Antibody variants against the CBM20 domain of a fungal glucoamylase

The target is the CBM20 carbohydrate-binding domain of glucoamylase ARB_02327-1 from Arthroderma benhamiae. The site spans several strands and their neighbouring loops, mixing charged, polar and hydrophobic side chains.

Target sequence: TALPTKNNVRFRLLATTQVGEDVFLVGSIPELGSWDVKKAVPLNADIYADNCHQWYVDIELPTAVAFEYKFIRKRGGEVVWEQDPNRKYTVPQTCGVSGAIKRDTWR

Starting antibody Fv: VH: QITLKESGPTLVKPTQTLTLTCTVSGFSLTSMVVHWIRQPPGKALEWLGVIYAKGNTSYNAAFMSRLTITKDNSKNQVVLTMNNMDPVDTATYYCARDSGSPYALDYWGQGTLVTVSS VL: DIQMTQSPSSLSASVGDRVTITCKASQDILDGVAWYQQKPGKAPKLLIYDASHLHTGVPDRFSGSGYGTDFTFTISSLQPEDIATYFCQQENQTKLTFGQGTKLEIK

Predicted structure:
């Protein structure tokens, strides 16, 4: 079987947020908006709970491409960026591996 | 109240195609992820595949040549199609909701036993 | 593929006993373990995710711990309604893999 050129990546972020605040993922590659806040990928909070402040998103990303990313929070037009430095990742390109998890906590 | 329910034939002949429908309630398929898992009698659970919120899928390599998962968001249905059934495919088939805490399955359907025999 | 090796395969205990079940992963999965209860003829029920977090509505006599490759599931005081098969699942790759289960009986 040919090596995959894309894999699903689940980004999981632990972040405490306020009512009306949403979390987004932005990064250096086009799939993550090329650092453009207007193209940032929204995270899902459907499982966010008082005892576990989880945000997540599933996104297909190219394998074997190193990229950088950050999370941002938006509330009422205001954008708050995660602290430096940028996070770094390369999606694995391995036969038999069907997806990847990135586990992050807001810094 | 979150529910999932599998429906479809309970008896299938070898070489036939199995089609199972998972009907969900209490959550939206536009944002939530659904898996298909089976359990042969007396054996461990076996993951078949997943359909993500955006409609892309991933399959267990052992089944990918004959397995298709699709969905219709407006009908709250996720559909499993498995070609060329064999008696070894006899199992209880489940659909289950992905919790997002990565890949724990927080709600399961009751399951449907599919028997493959002539 | 990540293999999950669970022990024991069965055990028998009295009401009020402390019960411990273990699960070993074939590679490092961080805290990526879920635990399920399955009663005869019923679908699995999620008890614990991320190795140690109780799912909503699960009694606190159930607990989990572990990191890396070695994980433990505990019932602090066994109740009659806890008769079931318990199994672990790795949640660190999209291809989910499950332990073979531990059949728990009350003597």
């Amino acid at each position: 079987t040919a090596l995959p050129t894309k894999n699903n990546v689940r980004f999981r972020l632990l972040a405490t947020t306020q009512v009306g605040e949403d979390v987004f993922l932005v990064g250096s590659i086009p799939e993550l908006g090329s650092w453009d806040v207007k193209k940032a990928v929204p995270l899902n909070a459907d499982i966010y709970a008082d005892n576990c402040h989880q945000w997540y998103v599933d996104i297909e990303l190219p394998t074997a491409v190193a990229f950088e990313y950050k999370f941002i929070r938006k509330r009422g037009g205001e954008v708050v960026w995660e602290q430096d430095p940028n996070r770094k990742y390369t999606v694995p390109q391995t036969c038999g591996v069907s997806g990847a998890i990135k586990r992050d906590t807001w810094r | 109240q979150i529910t999932l329910k599998e429906s479809g034939p309970t008896l299938v002949k070898p070489t036939q195609t199995l089609t199972l429908t998972c009907t969900v309630s209490g959550f939206s398929l536009t944002s939530m992820v659904v898996h298909w898992i089976r359990q042969p009698p007396g054996k461990a659970l076996e993951w078949l595949g997943v359909i993500y919120a955006k409609g892309n899928t991933s399959y267990n390599a052992a089944f990918m040549s004959r397995l298709t998962i699709t969905k219709d968001n407006s009908k709250n249905q996720v559909v499993l199609t498995m070609n060329n059934m064999d008696p070894v495919d006899t199992a209880t088939y489940y659909c289950a909701r992905d919790s997002g805490s990565p890949y724990a399955l927080d709600y399961w359907g009751q399951g449907t036993l599919v028997t493959v025999s002539s | 593929d990540i293999q999950m090796t669970q022990s024991p395969s069965s055990l028998s205990a009295s009401v009020g006993d402390r019960v411990t079940i273990t699960c070993k992963a074939s590679q490092d999965i961080l805290d990526g373990v879920a635990w399920y209860q399955q009663k005869p003829g019923k679908a699995p029920k999620l008890l614990i995710y991320d190795a140690s977090h109780l799912h909503t509505g699960v009694p606190d006599r159930f607990s989990g711990s572990g990191y890396g490759t070695d994980f433990t599931f505990t019932i602090s005081s066994l109740q009659p309604e806890d008769i079931a098969t318990y199994f672990c699942q790795q949640e660190n790759q999209t291809k989910l893999t499950f332990g073979q289960g531990t059949k728990l009986e009350i003597k």

Numbering runs sequentially along each chain, with binder residues marked heavy or light. Every structure and outcome here comes from computation, not from an assay.

At the start, heavy Asp98 forms a salt bridge with target Arg10, light Asp31 with target Arg103, and light Asp50 with target Arg12 and Arg103. Heavy Tyr103 rests against target Arg10 and Ile101. Each design is built on, and compared with, the best so far, called the incumbent.

1. In CDR-H3, heavy Ser99 grazes target Ile47, and heavy Ser101 hydrogen-bonds to target Gln54. If we change Ser99 to Arg and Ser101 to Ala, does binding go down? No, it is predicted to hold about steady. The arginine forms a salt bridge with target Asp46 and leans on Tyr48, while the alanine meets target Asp46, Gln54 and Tyr56. Heavy Met32 leaves target Asp46, so gains and losses may cancel. Neither edit is kept.

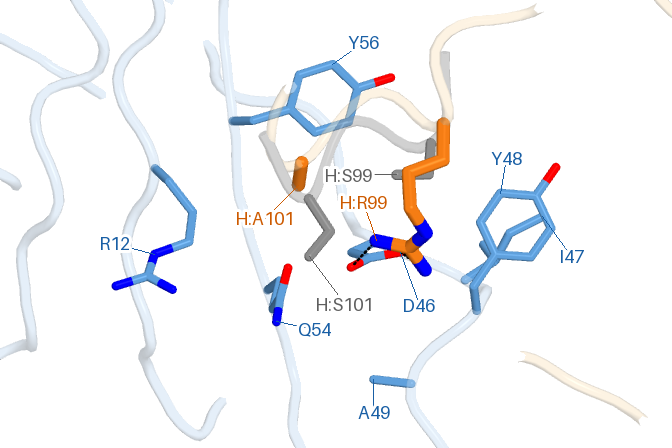
Heavy Ser99 to Arg and Ser101 to Ala near target Asp46, Tyr48 and Gln54, with old side chains gray, new ones orange and target residues blue. Throughout, dashed lines are the polar contacts of just the one model drawn; a bond that most other predictions lack is treated as absent in the text.

2. Heavy Val33, in CDR-H1, only brushes target Arg10 and Asp58. How does the Val33 to Pro design bind? In the model, it binds much as the incumbent does. Proline's contact is just as faint, which may explain the tie, and valine stays.

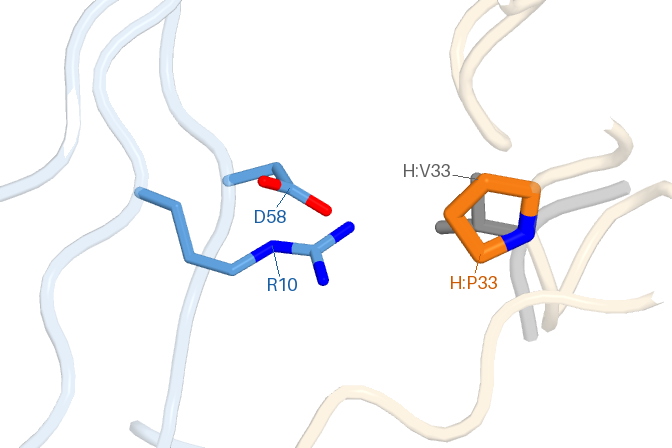
Heavy Val33 to Pro beside target Arg10 and Asp58.

3. Light His53, in CDR-L2, just reaches target Asn51. Does His53 to Arg damage binding? It doesn't; predicted binding is stable. The longer side chain hydrogen-bonds to the backbone of target Asn51 and rests on Cys52, but some heavy-chain packing disappears, perhaps offsetting this. The incumbent stands.

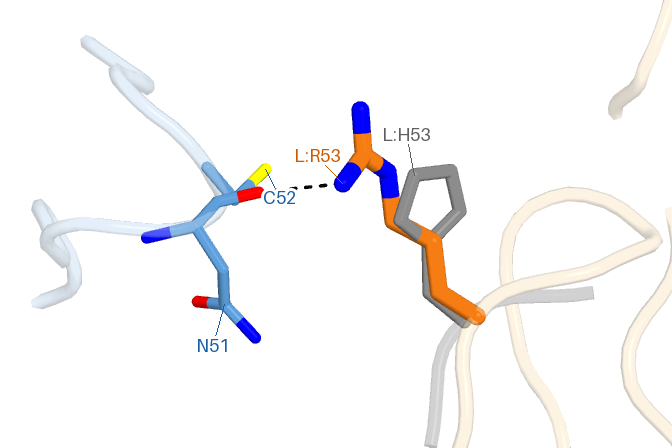
Light His53 to Arg beside target Asn51 and Cys52.

4. If we change heavy Ser101 to Tyr, replacing the side chain that hydrogen-bonds to target Gln54, does binding go down? Yes, it is predicted to drop. Tyrosine lies against target Ile47 and Gln54 without that bond. A bulky ring probably suits this part of the loop poorly, and the edit is discarded.

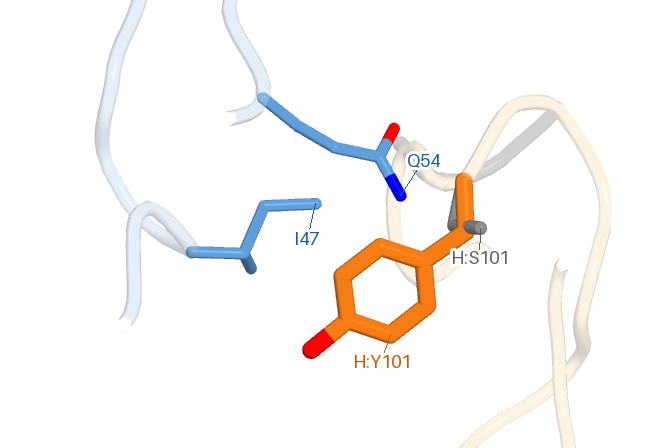
Heavy Ser101 to Tyr beside target Ile47 and Gln54.

5. Heavy Tyr52, in CDR-H2, lies against the target's strand residues Asn8 and Asp58. How does the Tyr52 to Leu design compare? It is predicted to bind far more weakly than the incumbent and is set aside. The antibody cannot be placed reliably, so its new contacts are unknown. Branched leucine may be a poor substitute for a flat, hydroxyl-bearing ring on this polar surface.

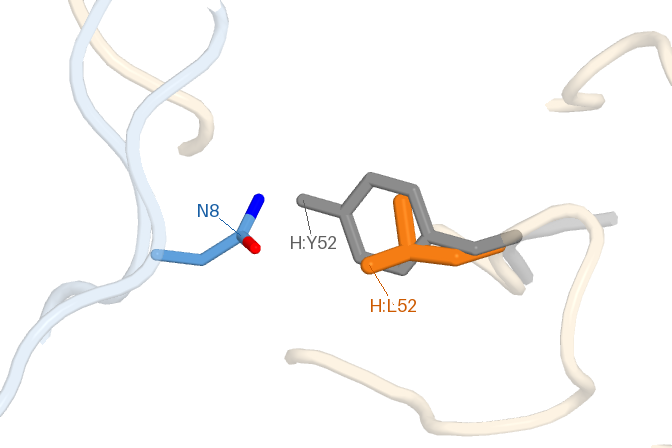
Heavy Tyr52 to Leu near target Asn8, with the old binder laid onto the new pose.

6. Does light His53 to Gln, at the marginal contact with target Asn51, damage binding? It doesn't; computed binding hardly moves. Glutamine also only skims that residue. With histidine, arginine and glutamine faring alike, the position looks peripheral, and histidine stays.

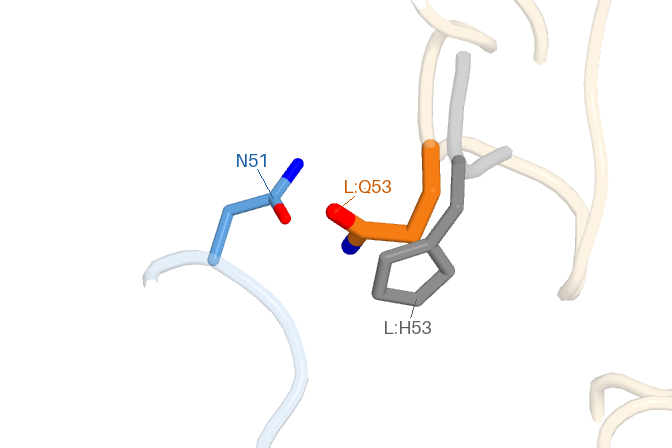
Light His53 to Gln beside target Asn51.

7. Heavy Ser99 still grazes target Ile47, and heavy Ser101 still bonds to target Gln54. If we introduce Ser99 to Tyr with Ser101 to Ala, does binding go down? Yes, predicted binding falls, and both edits are dropped. Tyrosine scarcely reaches target Ile47 and Gln54, while alanine sits against target Arg12. Design 1 differs only in having arginine at heavy position 99, so the likely liability is the tyrosine, which adds bulk without finding a partner.

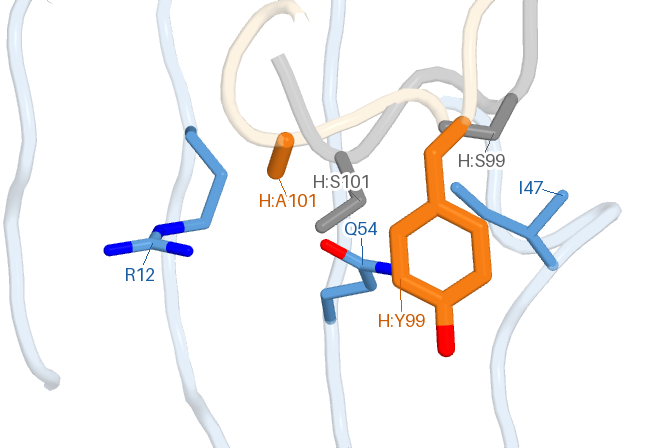
Heavy Ser99 to Tyr and Ser101 to Ala near target Arg12, Ile47 and Gln54.

8. Heavy Pro102, in CDR-H3, nestles among target Arg10, Arg12, Ile101 and Arg103. How does the Pro102 to Thr design bind? It is predicted to bind more tightly and becomes the incumbent. The threonine's backbone hydrogen-bonds to target Arg10. Heavy Tyr103 and light Thr94 gain hydrogen bonds to the target backbone at Ala100 and Gly99 respectively, and light Asn92 settles against target Ile101. Removing proline's rigid ring may let the loop adjust so that both chains sit better.

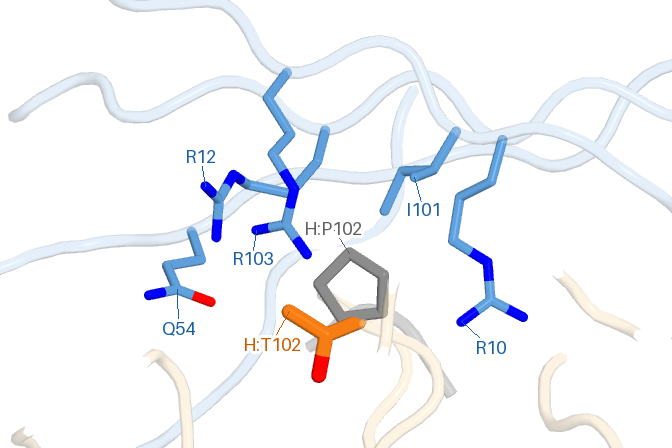
Heavy Pro102 to Thr among target Arg10, Arg12, Ile101 and Arg103.

9. Does heavy Tyr52 to Ser, removing the ring beside target Asn8 and Asp58, damage binding? It does; predicted binding suffers greatly, and tyrosine stays. Again no trustworthy arrangement of the complex emerges. Neither hydrophobic leucine nor hydroxyl-bearing serine can stand in, which suggests that the ring's shape and reach matter.

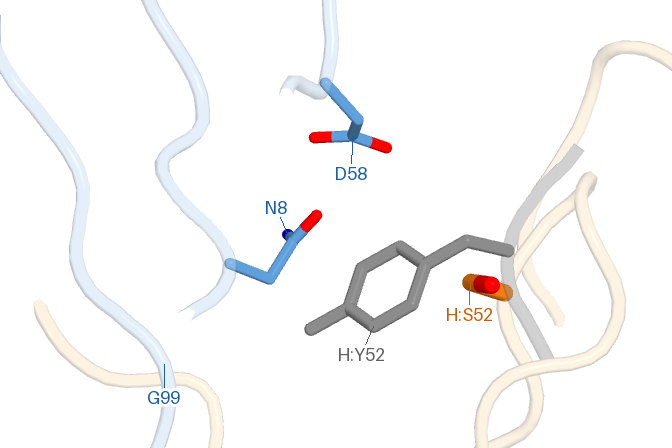
Heavy Tyr52 to Ser near target Asn8, Asp58 and Gly99.

10. Heavy Gly100, in CDR-H3, hydrogen-bonds through its backbone to target Arg10. If we change Gly100 to Phe, does binding go down? Yes, it dips slightly in the prediction, so glycine stays. Phenylalanine keeps the bond and presses against target Arg10, Tyr56 and Asp58. However, heavy Ser101 and Tyr103 lose their hydrogen bonds to target Gln54 and Ala100, so accommodating the ring may cost a little more than it returns.

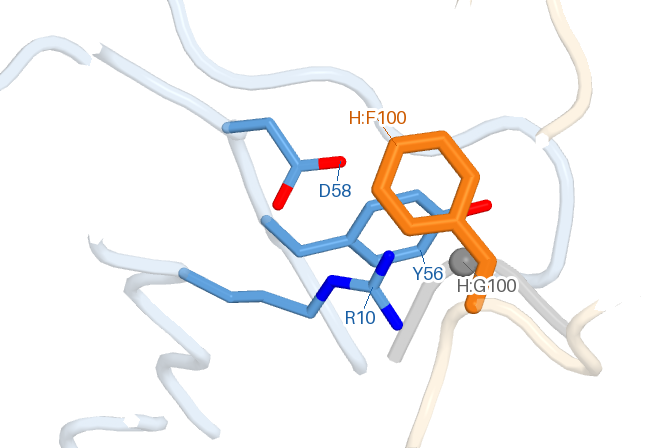
Heavy Gly100 to Phe beside target Arg10, Tyr56 and Asp58.

11. In this incumbent, heavy Ser99 has no lasting contact with the target. How does the Ser99 to Asn design compare? It is expected to bind about equally well and is not kept. Asparagine only brushes target Ile47, and is probably too short to reach a polar partner.

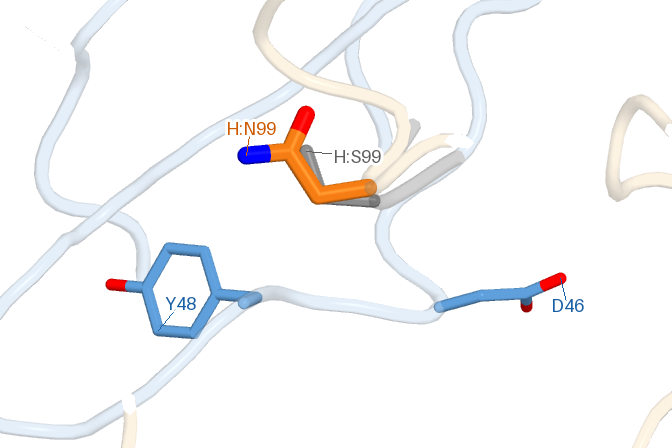
Heavy Ser99 to Asn near target Asp46 and Tyr48.

12. Heavy Met32, in CDR-H1, now only skims target Tyr56, while heavy Ser101 touches and hydrogen-bonds to target Gln54. Do Met32 to Arg and Ser101 to Gly together damage binding? They don't; predicted binding improves, and both edits enter the incumbent. Arginine forms a salt bridge with target Asp46, while glycine gives up the hydrogen bond and makes only glancing contacts. The charge pairing is a plausible cause, but glycine may also ease the loop, and neither edit is tested alone.

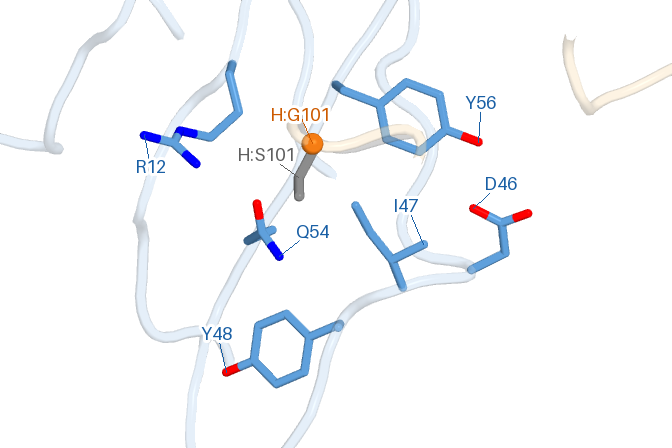
Heavy Ser101 to Gly near target Arg12, Asp46, Ile47 and Gln54.

13. Heavy Gly101 sits loosely by target Arg10, Arg12, Ile47, Gln54 and Ile101. If we change Gly101 to Ala, does binding go down? No, it holds roughly steady in the model. Alanine grazes the same residues, so there seems to be room for a methyl group but no reward for it. Glycine stays.

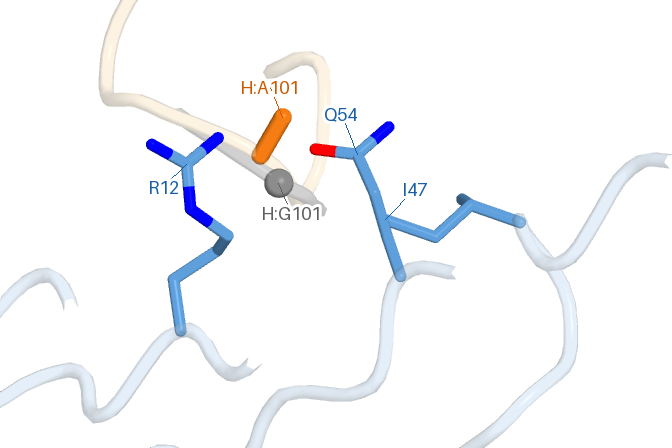
Heavy Gly101 to Ala near target Arg12, Ile47 and Gln54.

14. Heavy Ser99 once more lies at the edge of target Ile47. How does the design with Ser99 to Arg as its only edit bind? It is predicted to bind more tightly than the incumbent and replaces it. The arginine hydrogen-bonds to target Gln54, as light Asp50 now does too. The backbone bonding to target Arg10 shifts from heavy Gly100 and Thr102 to Gly101. Arginine's long reach and polar tip probably help. In design 1 the same edit pairs with target Asp46 for no net gain, so its value seems to depend on its neighbours, perhaps because heavy Arg32 now occupies that aspartate.

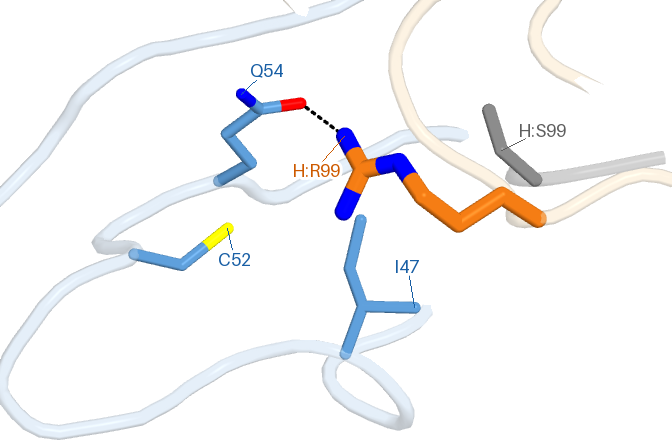
Heavy Ser99 to Arg near target Ile47, Cys52 and Gln54.

15. The backbone of heavy Gly101 bonds to target Arg10, and light Leu30, in CDR-L1, rests on target Arg103. Do heavy Gly101 to Ala and light Leu30 to Gly damage binding? They don't; modelled binding is stable. Alanine fits against target Arg12, Gln54 and Tyr56, while the new glycine makes no persistent contact. The edits may offset each other or each matter little, and neither is kept.

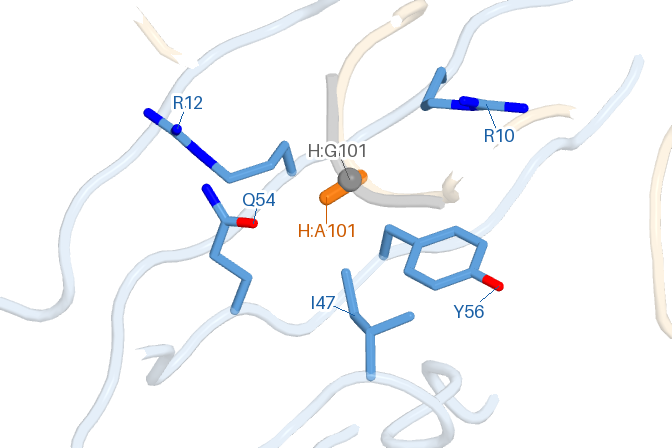
Heavy Gly101 to Ala near target Arg10, Arg12, Gln54 and Tyr56.

16. Heavy Ser58, in CDR-H2, hydrogen-bonds to target Asn8. If we change Ser58 to Thr, does binding go down? No, it is predicted to stay about level. Threonine keeps the bond and adds contact with target Ser98. The shared hydroxyl probably does the same job in both, and serine stays.

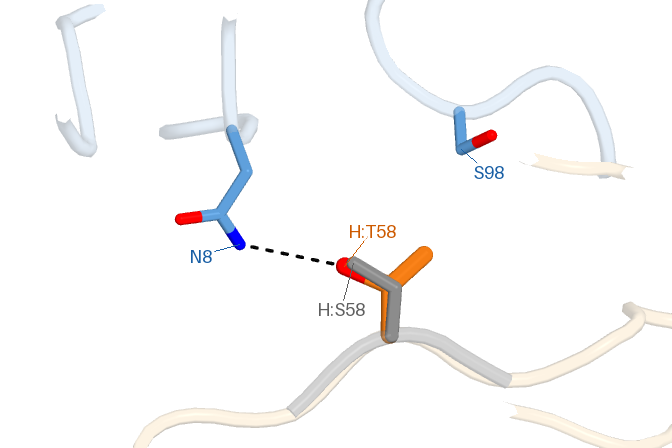
Heavy Ser58 to Thr beside target Asn8 and Ser98.

The best overall is design 14, which is predicted to bind far better than the start. It carries heavy Met32 to Arg, Ser99 to Arg, Ser101 to Gly and Pro102 to Thr.

Final sequence: VH: QITLKESGPTLVKPTQTLTLTCTVSGFSLTSRVVHWIRQPPGKALEWLGVIYAKGNTSYNAAFMSRLTITKDNSKNQVVLTMNNMDPVDTATYYCARDRGGTYALDYWGQGTLVTVSS VL: DIQMTQSPSSLSASVGDRVTITCKASQDILDGVAWYQQKPGKAPKLLIYDASHLHTGVPDRFSGSGYGTDFTFTISSLQPEDIATYFCQQENQTKLTFGQGTKLEIK

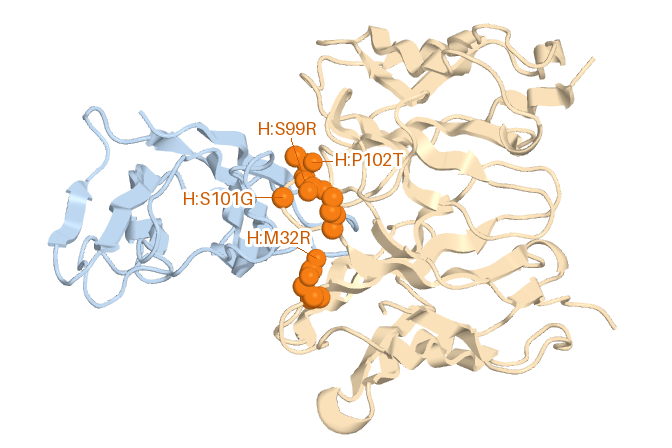
The final complex, with the target pale blue, the binder pale orange and side chains that differ from the start as orange spheres.

What does this target want from a binder? The predictions favor tyrosine at heavy 52, against target Asn8 and Asp58, with a small hydroxyl side chain at heavy 58. They favor threonine over proline at heavy 102, and arginine at heavy 32, facing target Asp46, together with a small residue at heavy 101. In that setting, arginine at heavy 99 helps and reaches target Gln54. The best model also retains heavy Asp98 and Tyr103 at target Arg10, and light Asp31 and Asn92 at target Arg103, though no edit tests them. Heavy 33 and light 53 tolerate the replacements tried. Above all, the predictions argue against losing heavy Tyr52, and then against tyrosine at heavy 101, probably tyrosine at heavy 99 and, more mildly, phenylalanine at heavy 100.